Researcher: The target is a polymer-forming cytoskeletal protein from Gemmatimonadota, possibly a single domain of it: MAIFSNTPREPEANQMRRRTDHTSLSIIAKDLTVTGDLETEGVVKIEGKVKGVIRAKTQALIAPGALVQGDVHTAEAVVGGRVEGNIHATDRVEVQATAEVQGDVFTRRVVVLEGGSVNGSIKMESARDPKAVPKPEPKPVPELGPKG

The starting minibinder has this sequence: SREWVFPAGLRIIRHDDGSFTVLGENMNLHFSLDFESVEQVSPDEVILRARDPNSGETIVMRFYRRNGKWVLEAELQ

This is the structural model for those sequences.
Amino acid sequence: MAIFSNTPREPEANQMRRRTDHTSLSIIAKDLTVTGDLETEGVVKIEGKVKGVIRAKTQALIAPGALVQGDVHTAEAVVGGRVEGNIHATDRVEVQATAEVQGDVFTRRVVVLEGGSVNGSIKMESARDPKAVPKPEPKPVPELGPKG
Amino acid sequence: SREWVFPAGLRIIRHDDGSFTVLGENMNLHFSLDFESVEQVSPDEVILRARDPNSGETIVMRFYRRNGKWVLEAELQ
């Protein structure tokens, strides 16, 4: 049974620490506001506020009540809070029932629980996103031009 | 544009450019994929097929109900 729960919960970060001892986990606590970019090879859980870009190679968890003002780049994003920006998740985005996304979602897999809100477009893309992965082509400039 | 209406408030709108929007109670999702077909396979399950305009591959989207709520799962393989 692959039915996802619609219970977005704050305690998941603590349980992840206890159950994933070999996985790096960074937590931005509920009372913390970060102005700047975050980068980790592992997992980041946002319980507070981030004004900037999030780059989490493995997973980004946006808890209910959290606010991210900026873009998110990750392999998997689980969104229970508010994101004002675009989400680029090469593998998967889950939009939980409490989530509010204001921006576009780029991913190869999406799960949306009813109650979750996306005000923007969901753009289904393979891992060969032209902006994310350079190809052997005669176009050396990263900006490809057809975006209006 | 065209519209399909399903039980429990699920609606699918195909726009003139071939893209589509999925509407539900507190669900409003726009997909930049070329709509192909939609079929209700059971009272609680709808299958939508769309095409990635870049690769030409079909994306299968499954809408199913769990405890009275719709869940959408979509995957590009």

Where do they meet?

Modeller: Along the target's strands and loops from about R108 to S126. The binder's strand around W70 to L76 forms backbone hydrogen bonds with target E114, V112, V110 and R108, while binder H30 and S32 pair with target I122. All structures and outcomes here are computed, and no experiment confirms them.

Researcher: Do the binder edits S32->I and Y64->A impair binding?

Modeller: Yes, predicted binding is impaired, and the complex has no reliable pose. Binder S32 makes a backbone bond to target I122, while Y64 has no steady contact. Branched isoleucine might strain that loop, or losing tyrosine might loosen the fold; this round cannot separate them.

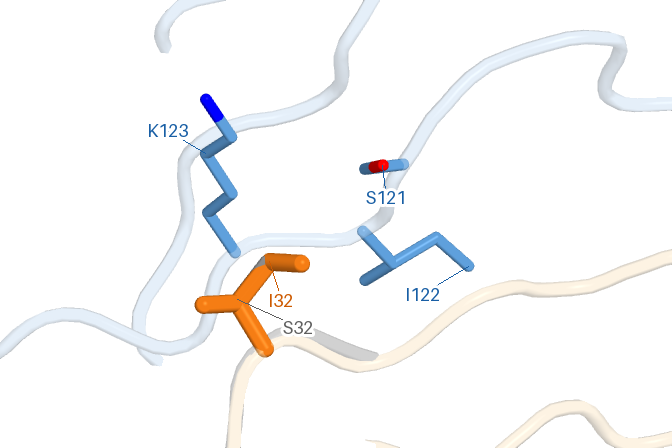
S32->I near target S121, I122 and K123, with the old side chain gray, the new one orange and the target blue, as in all close-ups. In every panel, a dashed line is a polar contact in that particular model; some don't hold up in repeat predictions, and the text doesn't count them.

Researcher: Estimate the effect of E25->D with A74->L.

Modeller: It likely impairs binding severely, leaving the pose uncertain. In the start, binder E25 makes a backbone-mediated bond to target E114, despite their like charges, and A74 pairs with target V110. Leucine may crowd that pairing, though either edit could be responsible.

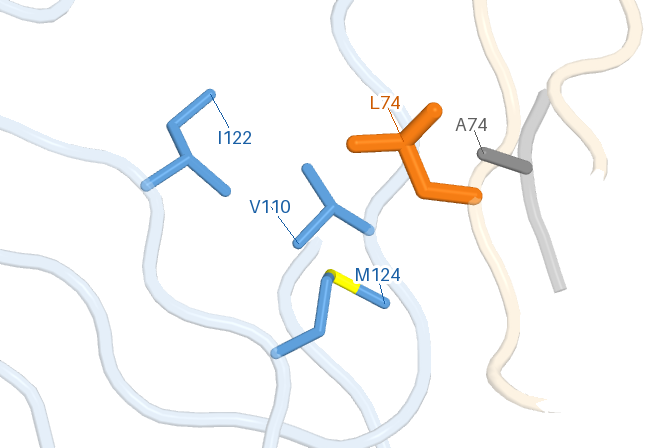
A74->L beside target V110, I122 and M124.

Researcher: Verdict on F31->N with L72->V?

Modeller: Strongly detrimental in the prediction, with no dependable pose. Binder F31 rests against target I122, and L72 both pairs with and leans on target V112. Polar asparagine seems a poor partner for isoleucine, but the two edits are confounded.

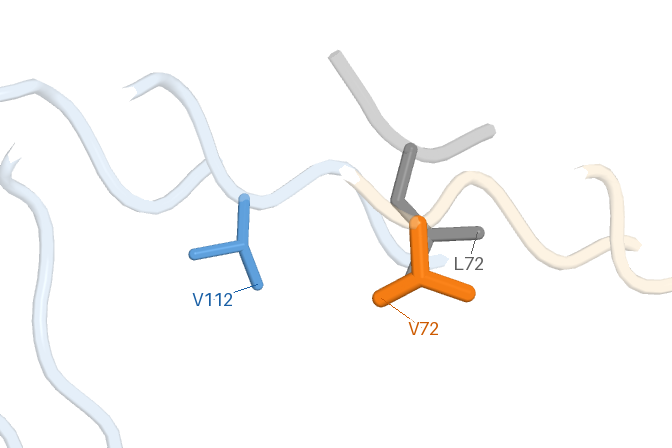
L72->V next to target V112.

Researcher: Does E25->D alone gain or lose affinity?

Modeller: Neither; predicted affinity is about unchanged, so the start remains the working design. The pose shifts, and the shorter aspartate has neither the bond to target E114 nor the close like charge, losses that may offset each other. This casts suspicion on A74->L in the earlier pair.

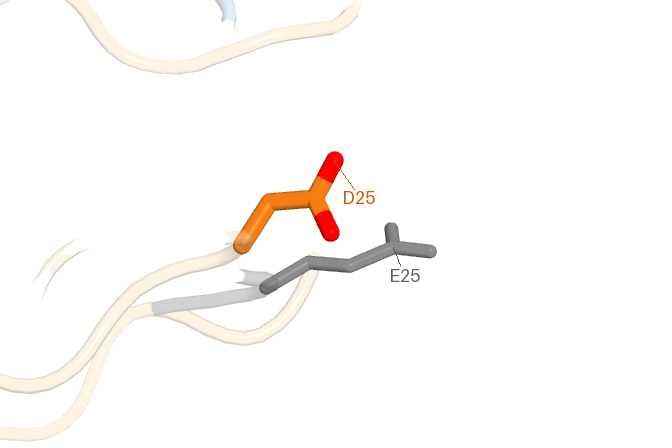
E25->D, with no target residue near enough to be drawn.

Researcher: Do F35->M and V71->I give better affinity than the working design has?

Modeller: Yes, better predicted affinity, and both are carried forward. Binder position 71 lies against target L113 before and after, and isoleucine's extra carbon may fill that hydrophobic contact better. Position 35 has no steady target contact either way, but could act through the fold, so neither edit gets sole credit.

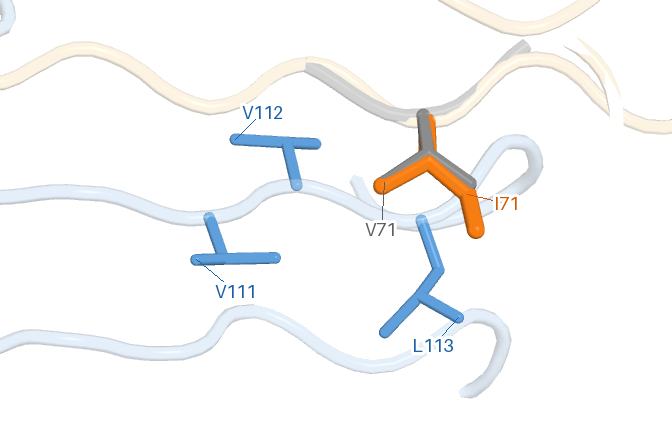
V71->I alongside target V111, V112 and L113.

Researcher: Do N28->A and K69->Y impair binding?

Modeller: Yes, modelled binding is weaker. Binder N28 only grazes target V118, and alanine loses that touch. Tyrosine at 69 makes fuller contact with target E114 than lysine does, but gives up a positive charge near that acid, which may matter more. Binder E57 also loses its hydrogen bond to target S126.

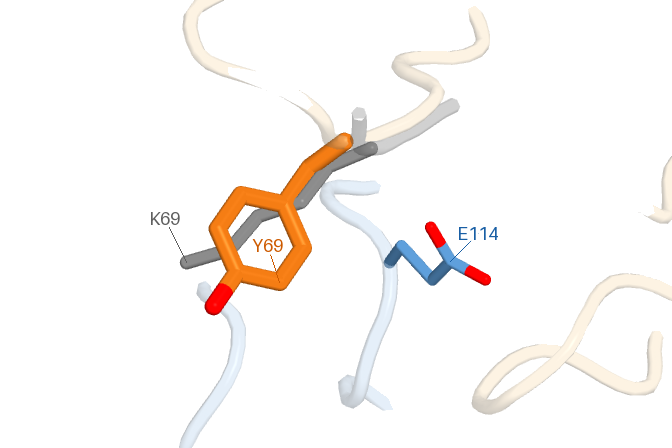
K69->Y beside target E114.

Researcher: What is your estimate for E73->F with A74->Q?

Modeller: Binding is likely much impaired, and no trustworthy pose emerges. In the working design, binder E73 lies against target V111, while A74 pairs with V110 and touches M124. Both replacements add bulk in the middle of the paired strand, which may keep the backbones apart.

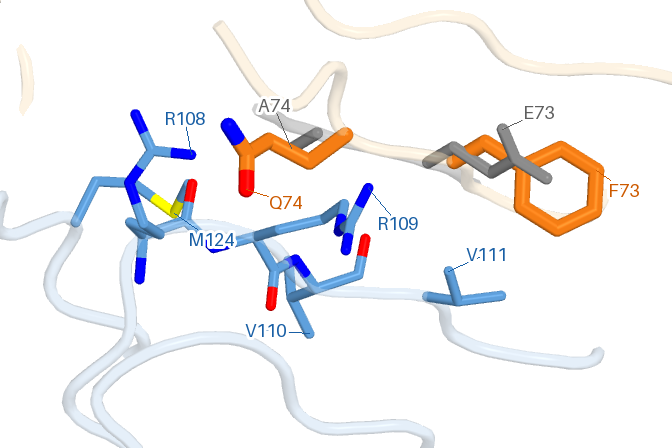
A74->Q and E73->F facing target R108, R109, V110, V111 and M124.

Researcher: Verdict on K69->G?

Modeller: Predicted to be detrimental. Lysine and glycine both just brush target E114, so the contacts don't explain it. Losing the positive charge would fit both this and the tyrosine variant, and glycine may also make the binder's strand floppier.

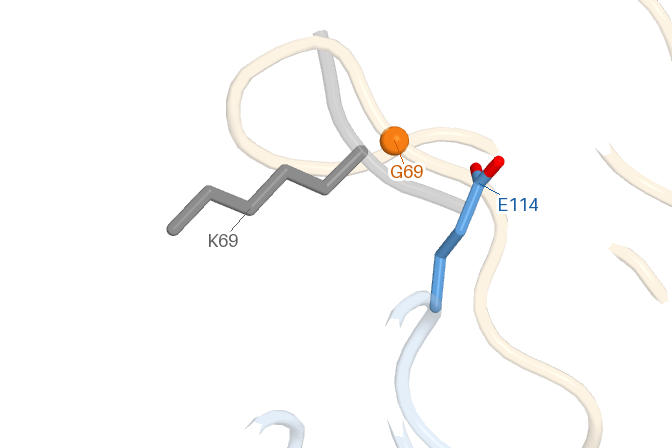
K69->G near target E114.

Researcher: Does the variant with F31->L and E73->D gain or lose affinity?

Modeller: It loses predicted affinity. Leucine keeps the contact with target I122, and aspartate keeps V111 while adding a salt bridge to target R109. Binder K69 also sits more closely against target E114, but binder N26 loses its backbone bond to target G115. A new salt bridge does not guarantee a better design.

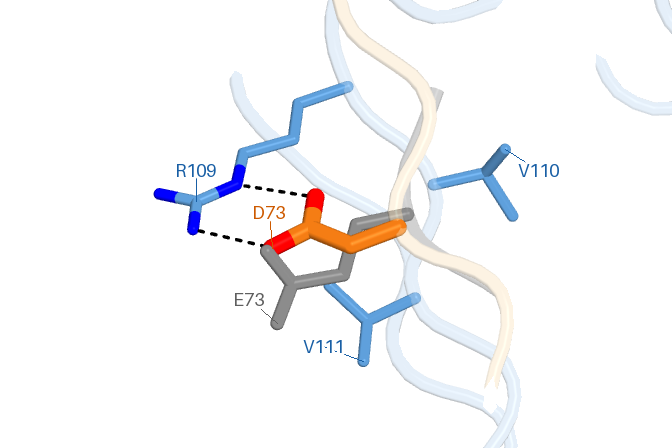
E73->D opposite target R109, V110 and V111.

Researcher: Does I59->W beat the working design on affinity?

Modeller: No, predicted affinity is far poorer. Tryptophan still meets target M124, as isoleucine does, but the pose moves. Binder L76 loses target M124, L29 loses V112, and N26 loses its backbone bond to G115. The large ring probably wedges the surfaces apart.

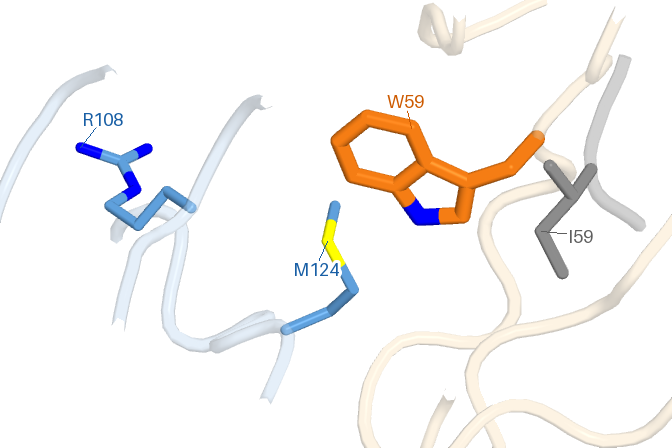
I59->W near target R108 and M124.

Researcher: Is binding impaired by N26->K with E73->L?

Modeller: Yes, heavily, according to the prediction. Lysine keeps binder N26's backbone-mediated bonds to target E114 and G115 but loses its close fit against E114. Leucine still touches target V111, and the pose shifts. It also removes an acid near target R109, a possible cause that this pair cannot isolate.

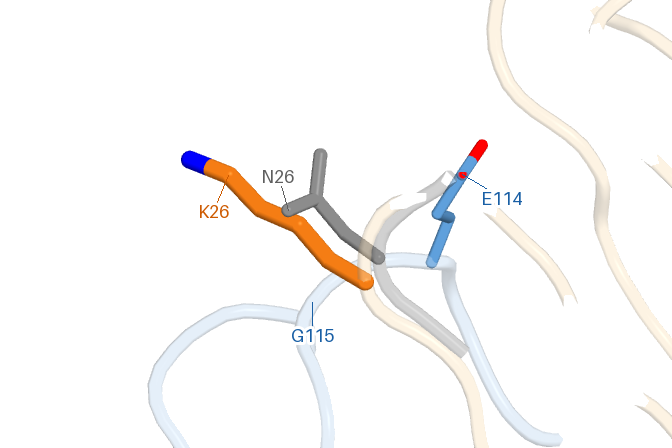
N26->K beside target E114 and G115.

Researcher: Estimate the effect of A74->L by itself.

Modeller: It likely impairs binding greatly, and the binder finds no convincing pose. Alanine pairs with target V110 and tucks its methyl group against M124. With the edit isolated, the natural inference is that this spot has too little room for leucine, which fits the glutamine variant too.

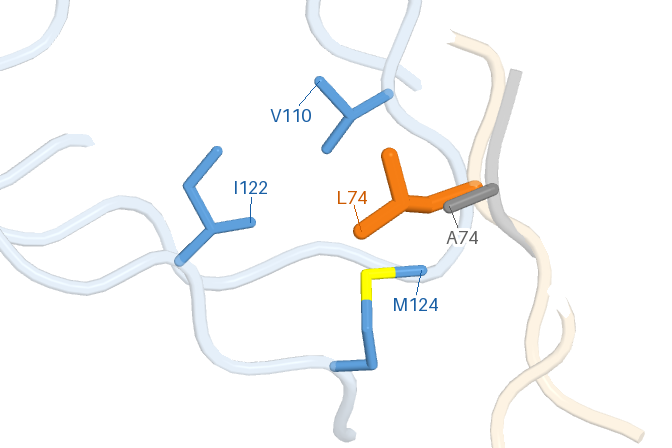
A74->L among target V110, I122 and M124.

Researcher: Verdict on L72->V alone?

Modeller: Beneficial in the prediction, so it joins the working design. The backbone bond to target V112 stays. Binder S32 regains its backbone bond to target I122, while E57 loses its bond to target S126. Valine is compact and favors strands, which may help the binder seat. Its earlier partner F31->N now looks the likelier cause of that loss, although the background differs.

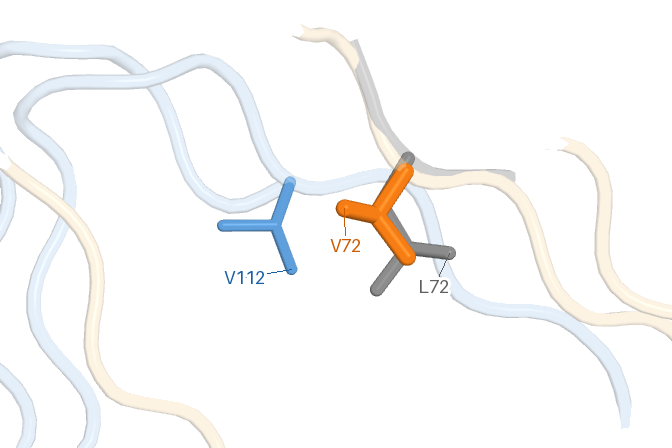
L72->V against target V112.

Researcher: Is affinity gained or lost with A74->W and E75->Q?

Modeller: Predicted affinity falls sharply, with no credible pose. Binder A74 sits by target V110 and M124, and E75 lies along target R109. Tryptophan fits the pattern of crowding at 74, though neutralizing an acid beside arginine could contribute.

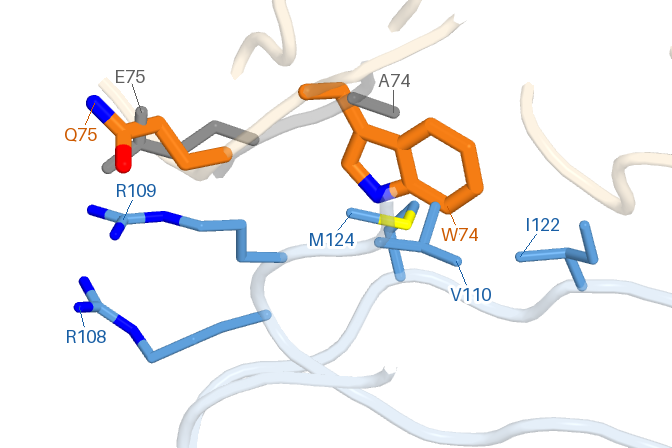
A74->W and E75->Q near target R108, R109, V110, I122 and M124.

Researcher: Does E73->I give better affinity than the working design?

Modeller: No, much poorer predicted affinity. Isoleucine keeps contact with target V111, but the pose changes. Binder H30 loses its hydrogen bond to target S121, S32 its backbone bond to I122, and N26 its fit against E114, although K69 gains contact there. Glutamate may help orient the binder through nearby target R109. That fits the larger losses in variants with hydrophobic residues here than in the aspartate variant.

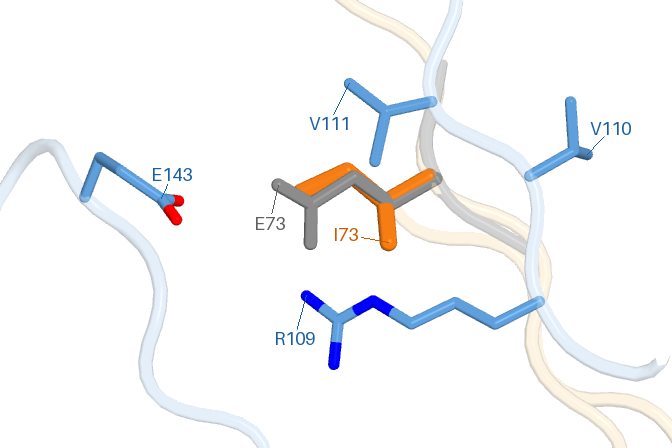
E73->I with target R109, V110, V111 and E143.

Researcher: Do G24->A and L33->F impair binding?

Modeller: No, they improve predicted binding, and both are kept. Binder L33 touches only target M124, whereas phenylalanine spreads across I122, K123 and M124, and binder A74 gives up its M124 contact. Position 24 skims target E114 either way. The broader hydrophobic cover is a plausible reason, but alanine might also steady the binder's strand.

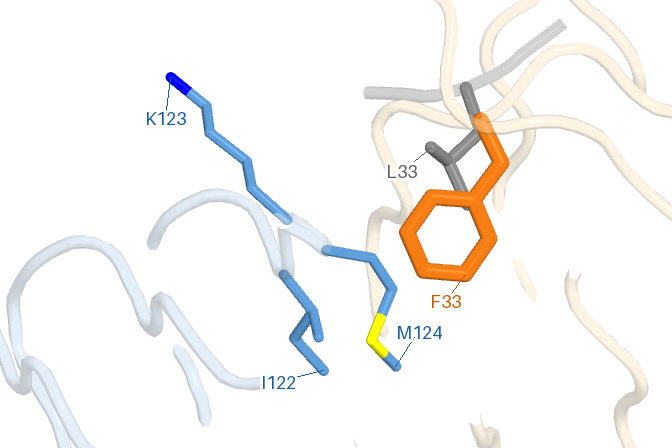
L33->F over target I122, K123 and M124.

Researcher: How would you estimate G18->F with I71->F?

Modeller: It likely impairs binding by a wide margin. Binder position 18 stays clear of the target, and F71 still meets target L113. However, binder N26 loses its hold on target E114 and G115. A24 now contacts E114, and E25 pairs with G115, bringing its charge close to E114. Either ring might force this rearrangement, one at the interface and the other through the fold.

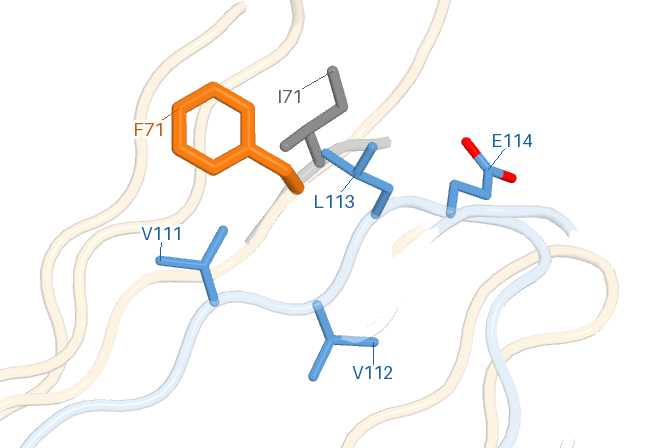
I71->F beside target V111, V112, L113 and E114.

Researcher: Verdict on N26->R with E36->S?

Modeller: Neutral in the prediction, so neither is adopted. Arginine preserves binder N26's bonds to target E114 and G115 and adds some contact with G115, while position 36 has no steady contact. Asparagine, lysine and arginine all make those bonds, suggesting that backbone placement matters most at 26.

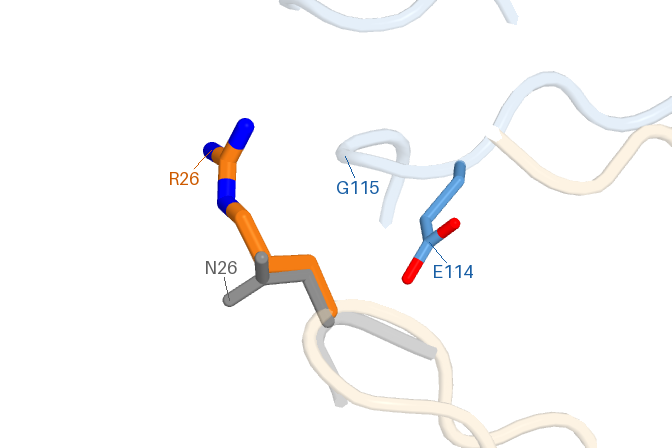
N26->R next to target E114 and G115.

Researcher: Do D17->Q and I71->V gain or lose affinity?

Modeller: Neither; predicted affinity holds about level, and the working design stays. Binder position 17 makes no steady contact, and valine only lightly touches target V111, V112 and L113. Binder H30 trades its hydrogen bond to target S121 for simple contact, F33 loses K123, and A74 regains M124. This weakens the case that V71->I drove the earlier gain.

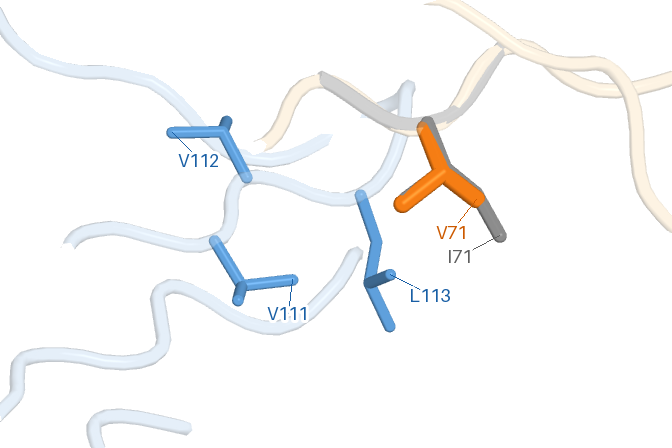
I71->V alongside target V111, V112 and L113.

Researcher: Which design is best overall?

Modeller: The one carrying G24->A, L33->F, F35->M, V71->I and L72->V, with a confidently modelled interface and far better predicted binding than the start: SREWVFPAGLRIIRHDDGSFTVLAENMNLHFSFDMESVEQVSPDEVILRARDPNSGETIVMRFYRRNGKWIVEAELQ

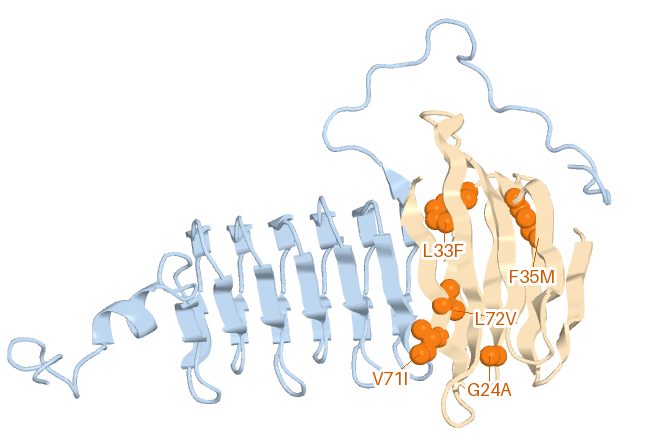
The final complex, with the target pale blue, the binder pale orange and side chains that differ from the start as orange spheres.

Researcher: What does this target want from a binder?

Modeller: The predictions favor backbone pairing along two stretches. Binder W70, V72, A74 and L76 pair with target E114, V112, V110 and R108, while binder H30 and S32 pair with target I122, and N26 with G115. Between them, binder M27, L29, F31, F33, I59 and L76 cover the hydrophobic surface of target V112, V118, I122 and M124.

The favored binder side chains are alanine at 74, valine at 72, glutamate at 73, lysine at 69 and isoleucine at 59. Less certainly, since the evidence comes from paired edits, they include phenylalanine at 31 and 33 and isoleucine or valine at 71. The predictions argue against bulk at 74 or 59, a hydrophobic residue at 73 and glycine at 69, and probably against a polar residue at 31 or a ring at 71. Added size appears to pay only where it leaves the backbone pairing in place.